Designing a nanobody against a TIGR02453 family protein

How does a binder cover an oily patch that has charged groups all around it? That is the problem posed by this site on a TIGR02453 family protein from Bacteroidota. Aromatic side chains offer surface to bury, but the acids, bases and backbone groups beside them give up water at a cost unless they find new partners. Every structure and outcome here is computed, with effects on binding estimated from modelled interfaces and never measured.

The target sequence: MEKILHFLSELEQNNNREWFNAKKADYQLLKKDFEQFTGKLILAIGQFDPGILGVTASGSIFRIHRDTRFSNDKTPYKNNFGAHLSTGGKNSGNPGYYFHVQPGESFISAGIYMPSSDKLKAIRKEIYNFPEDFRQLIEDPFYRKNLSLFEEDKLKRPPTGFPADFELIEYLKYKHLAPWMPISDKQLTAPDLFDKVVDTYRRMKVFNDFIYRALEDLNPQ

The starting nanobody: QVQLQESGGGLVQAGGSLRLSCAVSGSILNILRMDWYRQAPGKQRELVASLFAGGETRYADSVKGRFTITRDNAKNTVYLQMNSLKPEDTAVYYCHAKQLGRYFDGASPEYWGQGTQVTVSS

Backbone model:
């Protein structure tokens, strides 16, 4: 990871096509290293979540090129390497496991990020109908110490269709059900990184299980 | 939306101490990093201290050992403790934050405070 962090730090300072093209051979070697790391993650996660064994490392890694067509930031490259491991592929819409490398801003996550409106409604209904099951996720000592939920675009007011006095109403304001944990640059270069990441994903799996249960309601039999 | 508001600036004699506060509107829990920058008249804005979500801190060489950045999650506040102040520390001090934004996208939202003046007299 140290070489990847160094490359991304230089990319941040030189984010243009000329610089990147001059460094393209270096990028390709680092991409292969990240694919190898991702392949090890697939195997390790597959021990407790077998559906992950069906994905490929290359198919799980995001492109470095940025889509700038609708952005004020016109830098052509992402300042990160990212892998999303999800049953059915990184675009499946299923819950998964995400690994993000960015200098000073690295993290891991699980759950579901940016679910469709129907999936979000199903997740909210599951929390509403089974509040004690959800409480076990968020009141777990490991969660309370180490994890947070993505707050991007969180509602200021309760979503329609749920009582405002519901005991867990604050959790229905979330637009994602995605626990995350920061990873420092020091941790990324530590010899125990892989084991700690896998252990954290194992502990996050209960969020994915809860989401899969909620999504069954979208396809009733 | 994150809004940042600094306080605690003022006039202090050389060798003195001052504590700046940066109040964060909303939740601090999804902030990937908090920074203090400063800008002296006629100079470029420079990074002074950083506090990363994982707990790591970093300091500019000019302030190392004298300045300490901390956070209080319960109060949604970041502090810059400035000790052994020198006239060259005179500047407007800005709080800066990067928020956890898009999953696979490195364009984390950034927020700046209005700044607070620190003046160190000899």
């Amino acid at each position: 990871m140290e070489k990847i962090l160094h490359f991304l730090s230089e990319l941040e300072q030189n984010n243009n096509r000329e610089w990147f093209n001059a460094k393209k051979a270096d990028y390709q070697l680092l991409k292969k290293d990240f694919e190898q790391f991702t392949g090890k993650l697939i195997l390790a996660i597959g021990q407790f979540d077998p559906g992950i064994l069906g994905v490929t490392a290359s198919g799980s890694i995001f492109r470095i090129h940025r889509d700038t067509r609708f952005s004020n930031d016109k830098t052509p490259y992402k300042n990160n390497f990212g892998a999303h491991l999800s049953t059915g592929g990184k675009n499946s819409g299923n819950p998964g496991y995400y690994f993000h490398v960015q200098p000073g801003e690295s993290f891991i996550s699980a759950g579901i990020y940016m679910p469709s409106s129907d999936k979000l409604k199903a997740i909210r209904k599951e929390i509403y109908n089974f509040p004690e099951d959800f409480r076990q996720l968020i009141e777990d000592p490991f969660y309370r110490k180490n994890l947070s939920l993505f707050e991007e675009d969180k509602l200021k007011r309760p979503p329609t269709g749920f009582p405002a006095d519901f005991e867990l109403i604050e959790y229905l304001k979330y637009k994602h059900l995605a626990p995350w944990m920061p990873i420092s640059d020091k941790q990324l270069t530590a010899p125990d990184l892989f084991d700690k990441v896998v252990d954290t994903y194992r502990r996050m799996k209960v969020f994915n299980d809860f989401i899969y249960r909620a999504l069954e309601d979208l396809n009733p039999q | 939306q994150v809004q940042l508001q600094e306080s605690g600036g003022g006039l202090v004699q050389a060798g003195g101490s001052l504590r700046l506060s940066c109040a964060v509107s909303g939740s601090i829990l999804n902030i990937l990093r908090m920074d203090w920058y400063r800008q002296a008249p006629g100079k470029q804005r420079e990074l002074v201290a950083s506090l990363f979500a994982g707990g790591e801190t970093r300091y500019a060489d000019s302030v190392k050992g004298r300045f300490t950045i901390t956070r209080d999650n319960a109060k949604n506040t970041v502090y810059l403790q400035m000790n052994s102040l020198k006239p060259e520390d005179t500047a407007v001090y800005y709080c800066h934050a990067k928020q956890l934004g898009r999953y696979f996208d490195g364009a984390s939202p950034e927020y700046w405070g209005q700044g607070t003046q620190v003046t160190v007299s000899s």

Residues are numbered sequentially along each chain, without an antibody numbering scheme. At the start, the binder's CDR1 lies against the target's Glu151 and Trp180, its CDR2 reaches Pro182 and Asp185, and its CDR3 covers an aromatic patch that includes Tyr98, Phe107 and Phe150. Each round is compared with the parent, the best design up to that point.

1. What happens if the binder takes Arg33 to Tyr in CDR1 and Leu100 to Tyr in CDR3? The pair is predicted to be strongly deleterious. In the parent, Arg33 only grazes the target's Glu105, while Leu100 nestles against the target's Phe107, Phe150 and Trp180. The variant cannot be placed reliably on the target. Tyrosine may be too bulky or polar for the leucine's space, but the substitutions cannot be judged separately, and both are dropped.

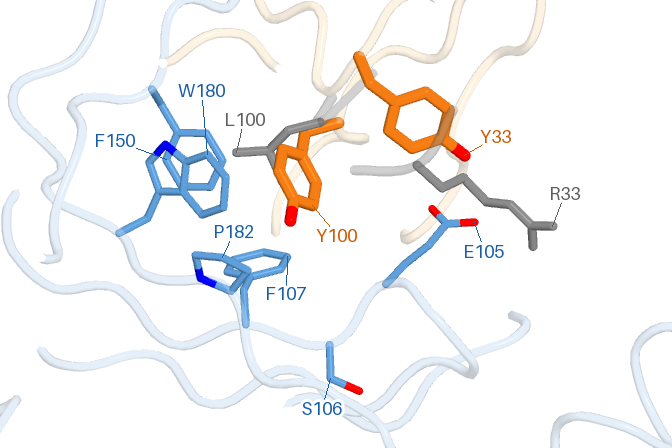
Binder Leu100 to Tyr and Arg33 to Tyr near target Glu105, Phe107, Phe150 and Trp180, with old side chains in gray, new ones in orange and target residues in blue. Dashes in these pictures mark polar contacts in a single prediction; the description keeps to bonds found in a majority of the models.

2. How does the binder fare with Arg58 to Phe in CDR2 and Phe104 to Leu in CDR3? The predicted effect is strongly negative. Arg58 forms a salt bridge with the target's Asp185, which phenylalanine cannot make, and Phe104 rests on the target's Phe62. With no trustworthy model of the new complex, we cannot say which change matters. The parent stays.

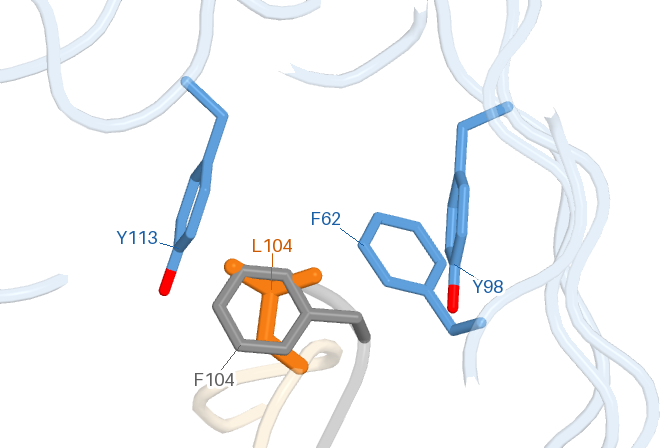
Binder Phe104 to Leu, with target Phe62, Tyr98 and Tyr113.

3. What about a substitution in each binder loop: Leu32 to Tyr, Phe52 to Leu and Leu100 to Tyr? This set is computed to be highly unfavorable and is discarded. The parent's Leu32 lies against the target's Glu105 and Trp180, Phe52 covers the target's Gly104, and Leu100 sits among the aromatic rings. Again no dependable binding geometry emerges. Tyr100 recurs from round 1, which makes it a suspect, though it has not been tested alone.

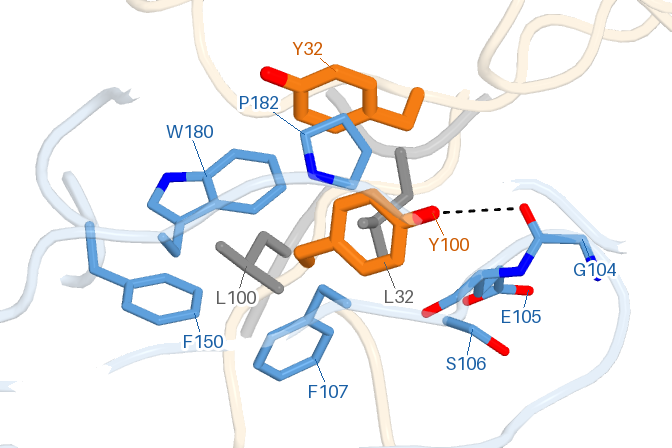
Binder Leu100 to Tyr and Leu32 to Tyr, with target Glu105, Phe107, Phe150 and Trp180.

4. Does it matter if the binder's Arg58 goes to Lys? The substitution is predicted to be neutral, and Arg58 is retained. Lysine keeps the positive charge but loses the salt bridge to the target's Asp185 and finds no lasting partner. That bridge therefore seems to contribute little, perhaps because water competes well for an exposed ion pair. Its loss alone is unlikely to explain round 2.

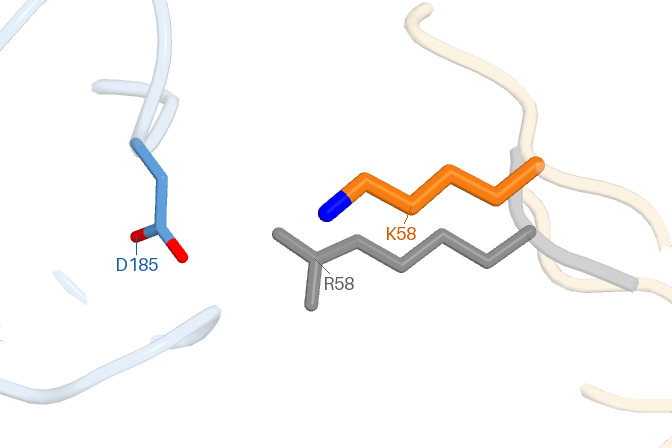
Binder Arg58 to Lys, with target Asp185.

5. What follows from Tyr103 to Pro in the binder's CDR3? This is computed to be unfavorable, so the tyrosine stays. Proline still touches the target's Tyr98, Phe107, Tyr113 and Phe150 and keeps the backbone hydrogen bond to Tyr98. However, it loses the contact and hydrogen bond with the target's Ser109, along with the backbone bond to Tyr113. Elsewhere, the target's Glu105 gains a salt bridge from binder Arg33 and loses a hydrogen bond from binder Ser108. The likely lesson is that tyrosine supplies both a broad ring and polar bonds, whereas proline has neither a hydroxyl nor a backbone NH.

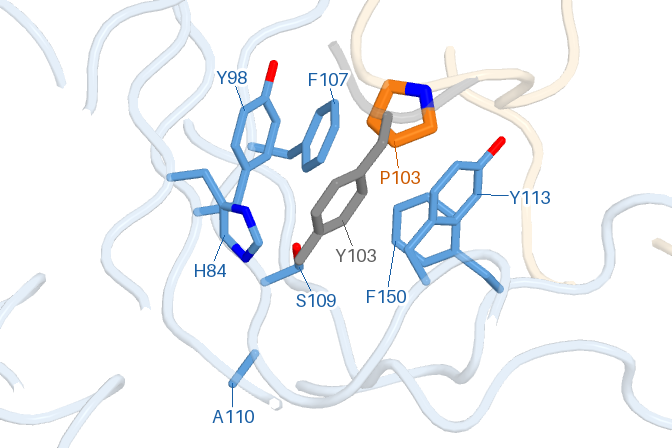
Binder Tyr103 to Pro, with target Tyr98, Phe107, Ser109, Tyr113 and Phe150.

6. And what of its neighbor in the binder, Phe104 to Ser? The predicted effect is positive, and this design becomes the parent. Serine keeps the contact with the target's Phe62, adds a hydrogen bond to the target's Lys78, and bonds through its backbone to the target's Asn80 and Tyr98. Binder Tyr103 gives up its own backbone bond to Tyr98. A small polar residue apparently lets the loop reach partners that the phenyl ring leaves unused. Here the substitution stands alone, so it earns the credit.

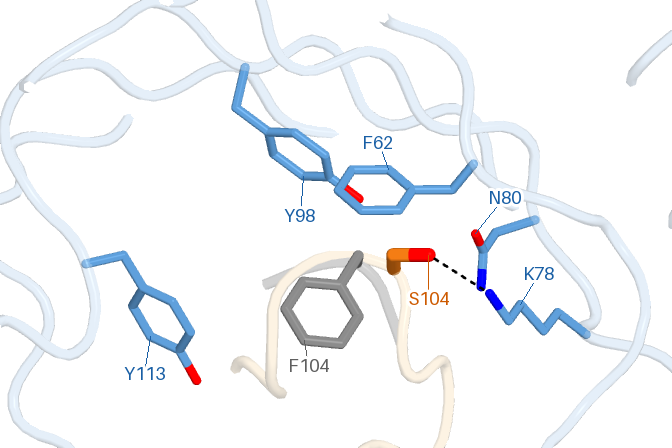
Binder Phe104 to Ser, with target Phe62, Lys78, Asn80 and Tyr98.

7. What does Leu32 to Glu do in the binder's CDR1? It is predicted to be severely deleterious and is rejected. The leucine's contacts with the target's Glu105 and Trp180 give way to a complex too uncertain to interpret. A carboxylate here would plausibly be repelled by Glu105 and be costly to bury against the tryptophan.

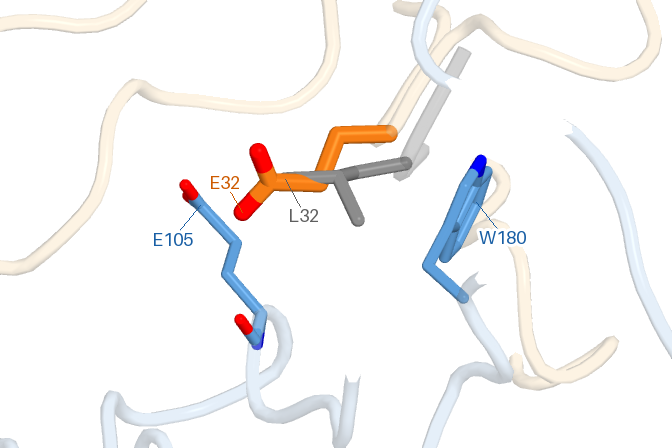
Binder Leu32 to Glu, with target Glu105 and Trp180.

8. How does the same binder loop respond to Leu29 to Ala? The predicted effect is negligible, and the parent is unchanged. Leucine only brushes the target's Ser148, Glu151 and Trp180, and alanine still brushes Ser148 and Trp180. Binder Arg33 gains a salt bridge to the target's Glu105, and binder Arg102 a backbone hydrogen bond to the target's Tyr113, without a net benefit. Hydrophobic bulk at position 29 appears dispensable.

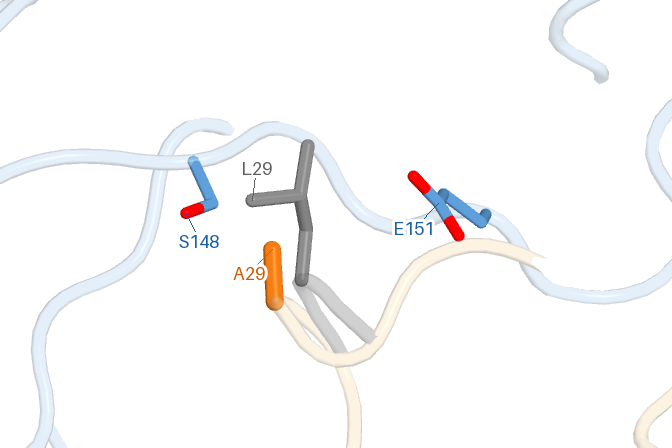
Binder Leu29 to Ala, with target Ser148 and Glu151.

9. What if the binder's Leu100 goes to Arg? The change is computed to be strongly unfavorable, and leucine remains. No credible placement of the binder replaces the fit against the target's Phe107, Phe150 and Trp180. Arginine can stack on aromatic rings, but this space probably cannot accommodate its length or hydrate its charge. A preference for a compact nonpolar residue would also fit the earlier variants with Tyr100.

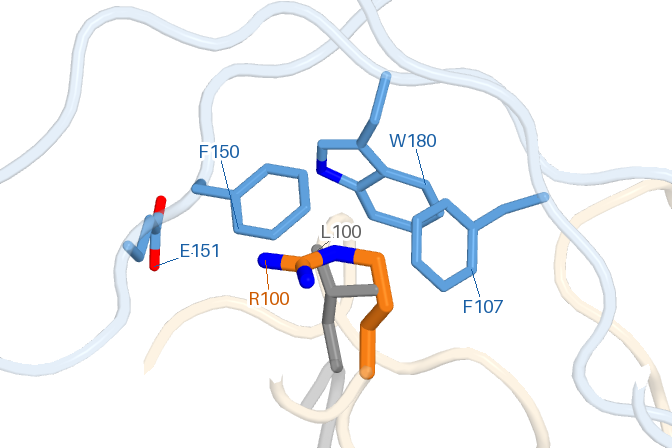
Binder Leu100 to Arg, with target Phe107, Phe150, Glu151 and Trp180.

10. What comes of pairing Leu29 to Thr in the binder's CDR1 with Gly54 to Ser in its CDR2? Together they are predicted to be beneficial, and both pass into the new parent. Thr29 settles against the target's Glu151, which leucine hardly reaches. Ser54 rests on the target's Ser184, whereas glycine only skims Pro182. Binder Arg33 gains a salt bridge to the target's Glu105, while binder Ser27 and Ser108 lose their hydrogen bonds to Glu151 and Glu105, respectively. A closer fit at the edges may explain the gain, but neither substitution can claim it alone.

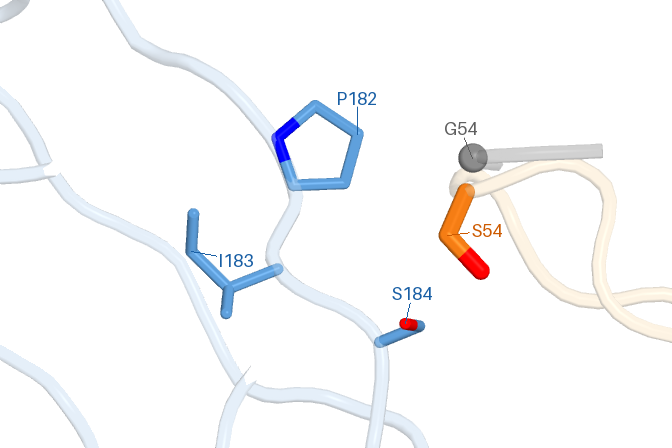
Binder Gly54 to Ser, with target Pro182, Ile183 and Ser184.

11. How do Ala53 to Lys and Arg58 to Tyr play out in the binder's CDR2? The predicted effect is markedly negative, and neither is kept. Lys53 extends the alanine's contact with the target's Pro182 to Trp180, while Tyr58 loses the bridge to the target's Asp185. Binder Arg33 lets go of the target's Glu105, and binder Ser54 leaves the target's Ser184, although hydrogen bonds appear elsewhere, including one from binder Glu56 to Ser184. Since round 4 tolerates losing the Asp185 bridge, the cause may be lysine's charge near a nonpolar surface, or a ring at position 58.

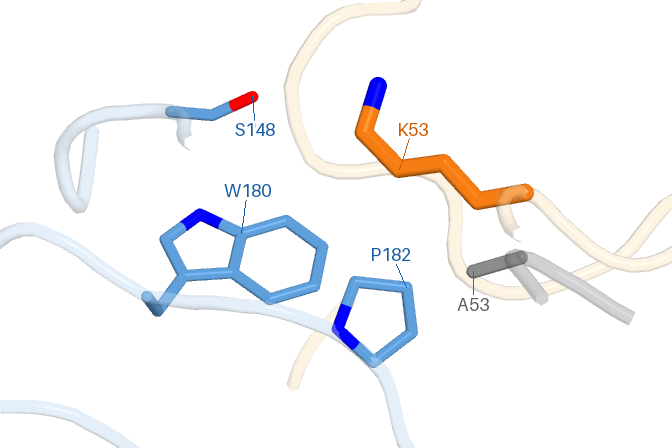
Binder Ala53 to Lys, with target Ser148, Trp180 and Pro182.

12. What is the result of Phe52 to Leu, Ser54 to Thr and Leu100 to Val in the binder? The combination is predicted to be neutral and is not adopted. Leu52 still covers the target's Gly104, Val100 still meets the target's Phe107, Phe150 and Trp180, and Thr54 spreads from the target's Ser184 to Pro182 and Ile183. Binder Thr29 loses its contact with the target's Glu151, while a close approach of like charges, binder Glu56 and target Asp185, disappears. Smaller aliphatic residues seem tolerable at 52 and 100, though gains and losses could be cancelling.

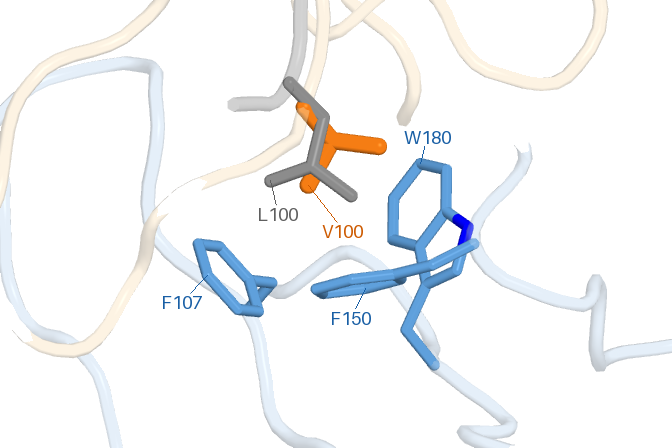
Binder Leu100 to Val, with target Phe107, Phe150 and Trp180.

13. Where do Gly101 to Gln and Asp105 to Arg leave the binder's CDR3? They are computed to be very unfavorable, and the parent stands. Both original residues make only glancing contacts. Gln101 remains marginal, while Arg105 forms a salt bridge with the target's Glu152, and binder Ser27 regains its bond to Glu151. But binder Leu32 loses the target's Trp180, Tyr103 loses Phe107, and Thr29 loses Glu151. The new polar bonds seem poor compensation for the disturbed packing, whichever substitution causes it.

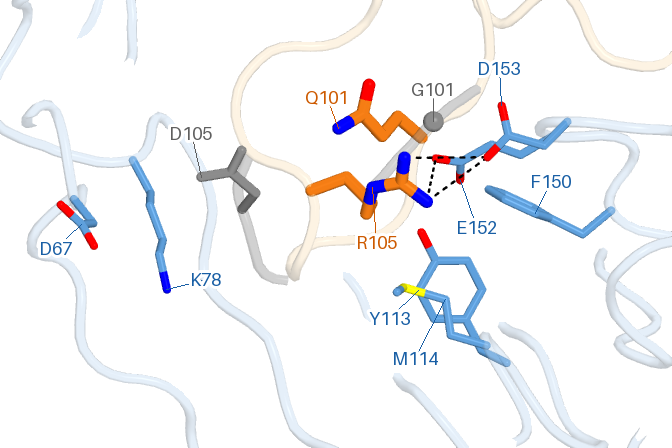
Binder Asp105 to Arg and Gly101 to Gln, with target Asp67, Lys78, Phe150 and Glu152.

14. What happens with Thr29 to Ser, Ser54 to Ala and Arg102 to Gly across the binder's loops? The set is computed to be favorable and is carried forward. Ser29 hydrogen-bonds to the target's Glu151, where threonine merely rests, and binder Ser27 bonds to it again. Ala54 contacts the target's Pro182 as well as Ser184. Gly102, like the arginine, scarcely touches the target's Tyr113 and Glu152, but neighboring binder Tyr103 now reaches the target's His84. Smaller side chains may let the loops seat more closely, although their separate contributions are unknown.

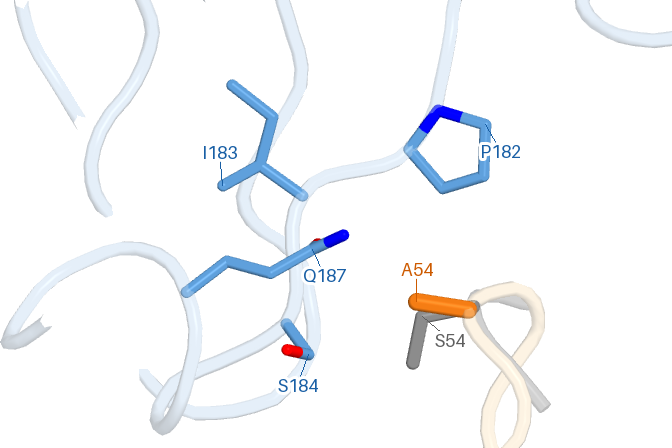
Binder Ser54 to Ala, with target Pro182, Ile183 and Ser184.

The best design comes from round 14. It differs from the start by Leu29 to Ser, Gly54 to Ala, Arg102 to Gly and Phe104 to Ser. Its interface is modelled with confidence, and its predicted binding is far better than that of the starting nanobody.

Its sequence: QVQLQESGGGLVQAGGSLRLSCAVSGSISNILRMDWYRQAPGKQRELVASLFAAGETRYADSVKGRFTITRDNAKNTVYLQMNSLKPEDTAVYYCHAKQLGGYSDGASPEYWGQGTQVTVSS

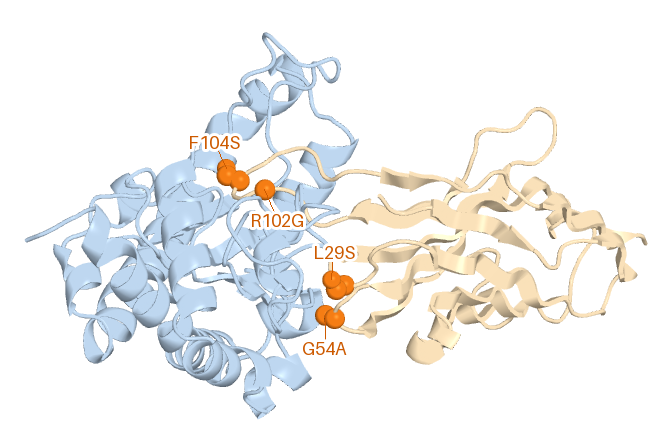
The whole final complex, with the target in pale blue, the binder in pale orange and side chains that differ from the start as orange spheres.

So what does this target want? The predictions favor a nonpolar center: leucine at binder position 32 against the target's Trp180, leucine or possibly valine at 100 among the target's Phe107, Phe150 and Trp180, and tyrosine at 103 to cover the aromatic patch and bond to the target's Ser109. Around that center they favor small residues, most clearly serine at binder position 104, by the target's Lys78 and Tyr98. Ser29, Ala54 and Gly102 in the binder are supported as a group. Binder Asn30 and Lys98 engage the target's Glu151 and Glu105, respectively, but are never varied, while the bridge from binder Arg58 appears optional.

The predictions disfavor glutamate at binder position 32, arginine at 100 and proline at 103. Tyrosine at 100, lysine at 53 and aromatic residues at 58 are also suspect, though seen only in combinations. Above all, they favor preserving the packing on the target's aromatic rings over adding a salt bridge at its expense.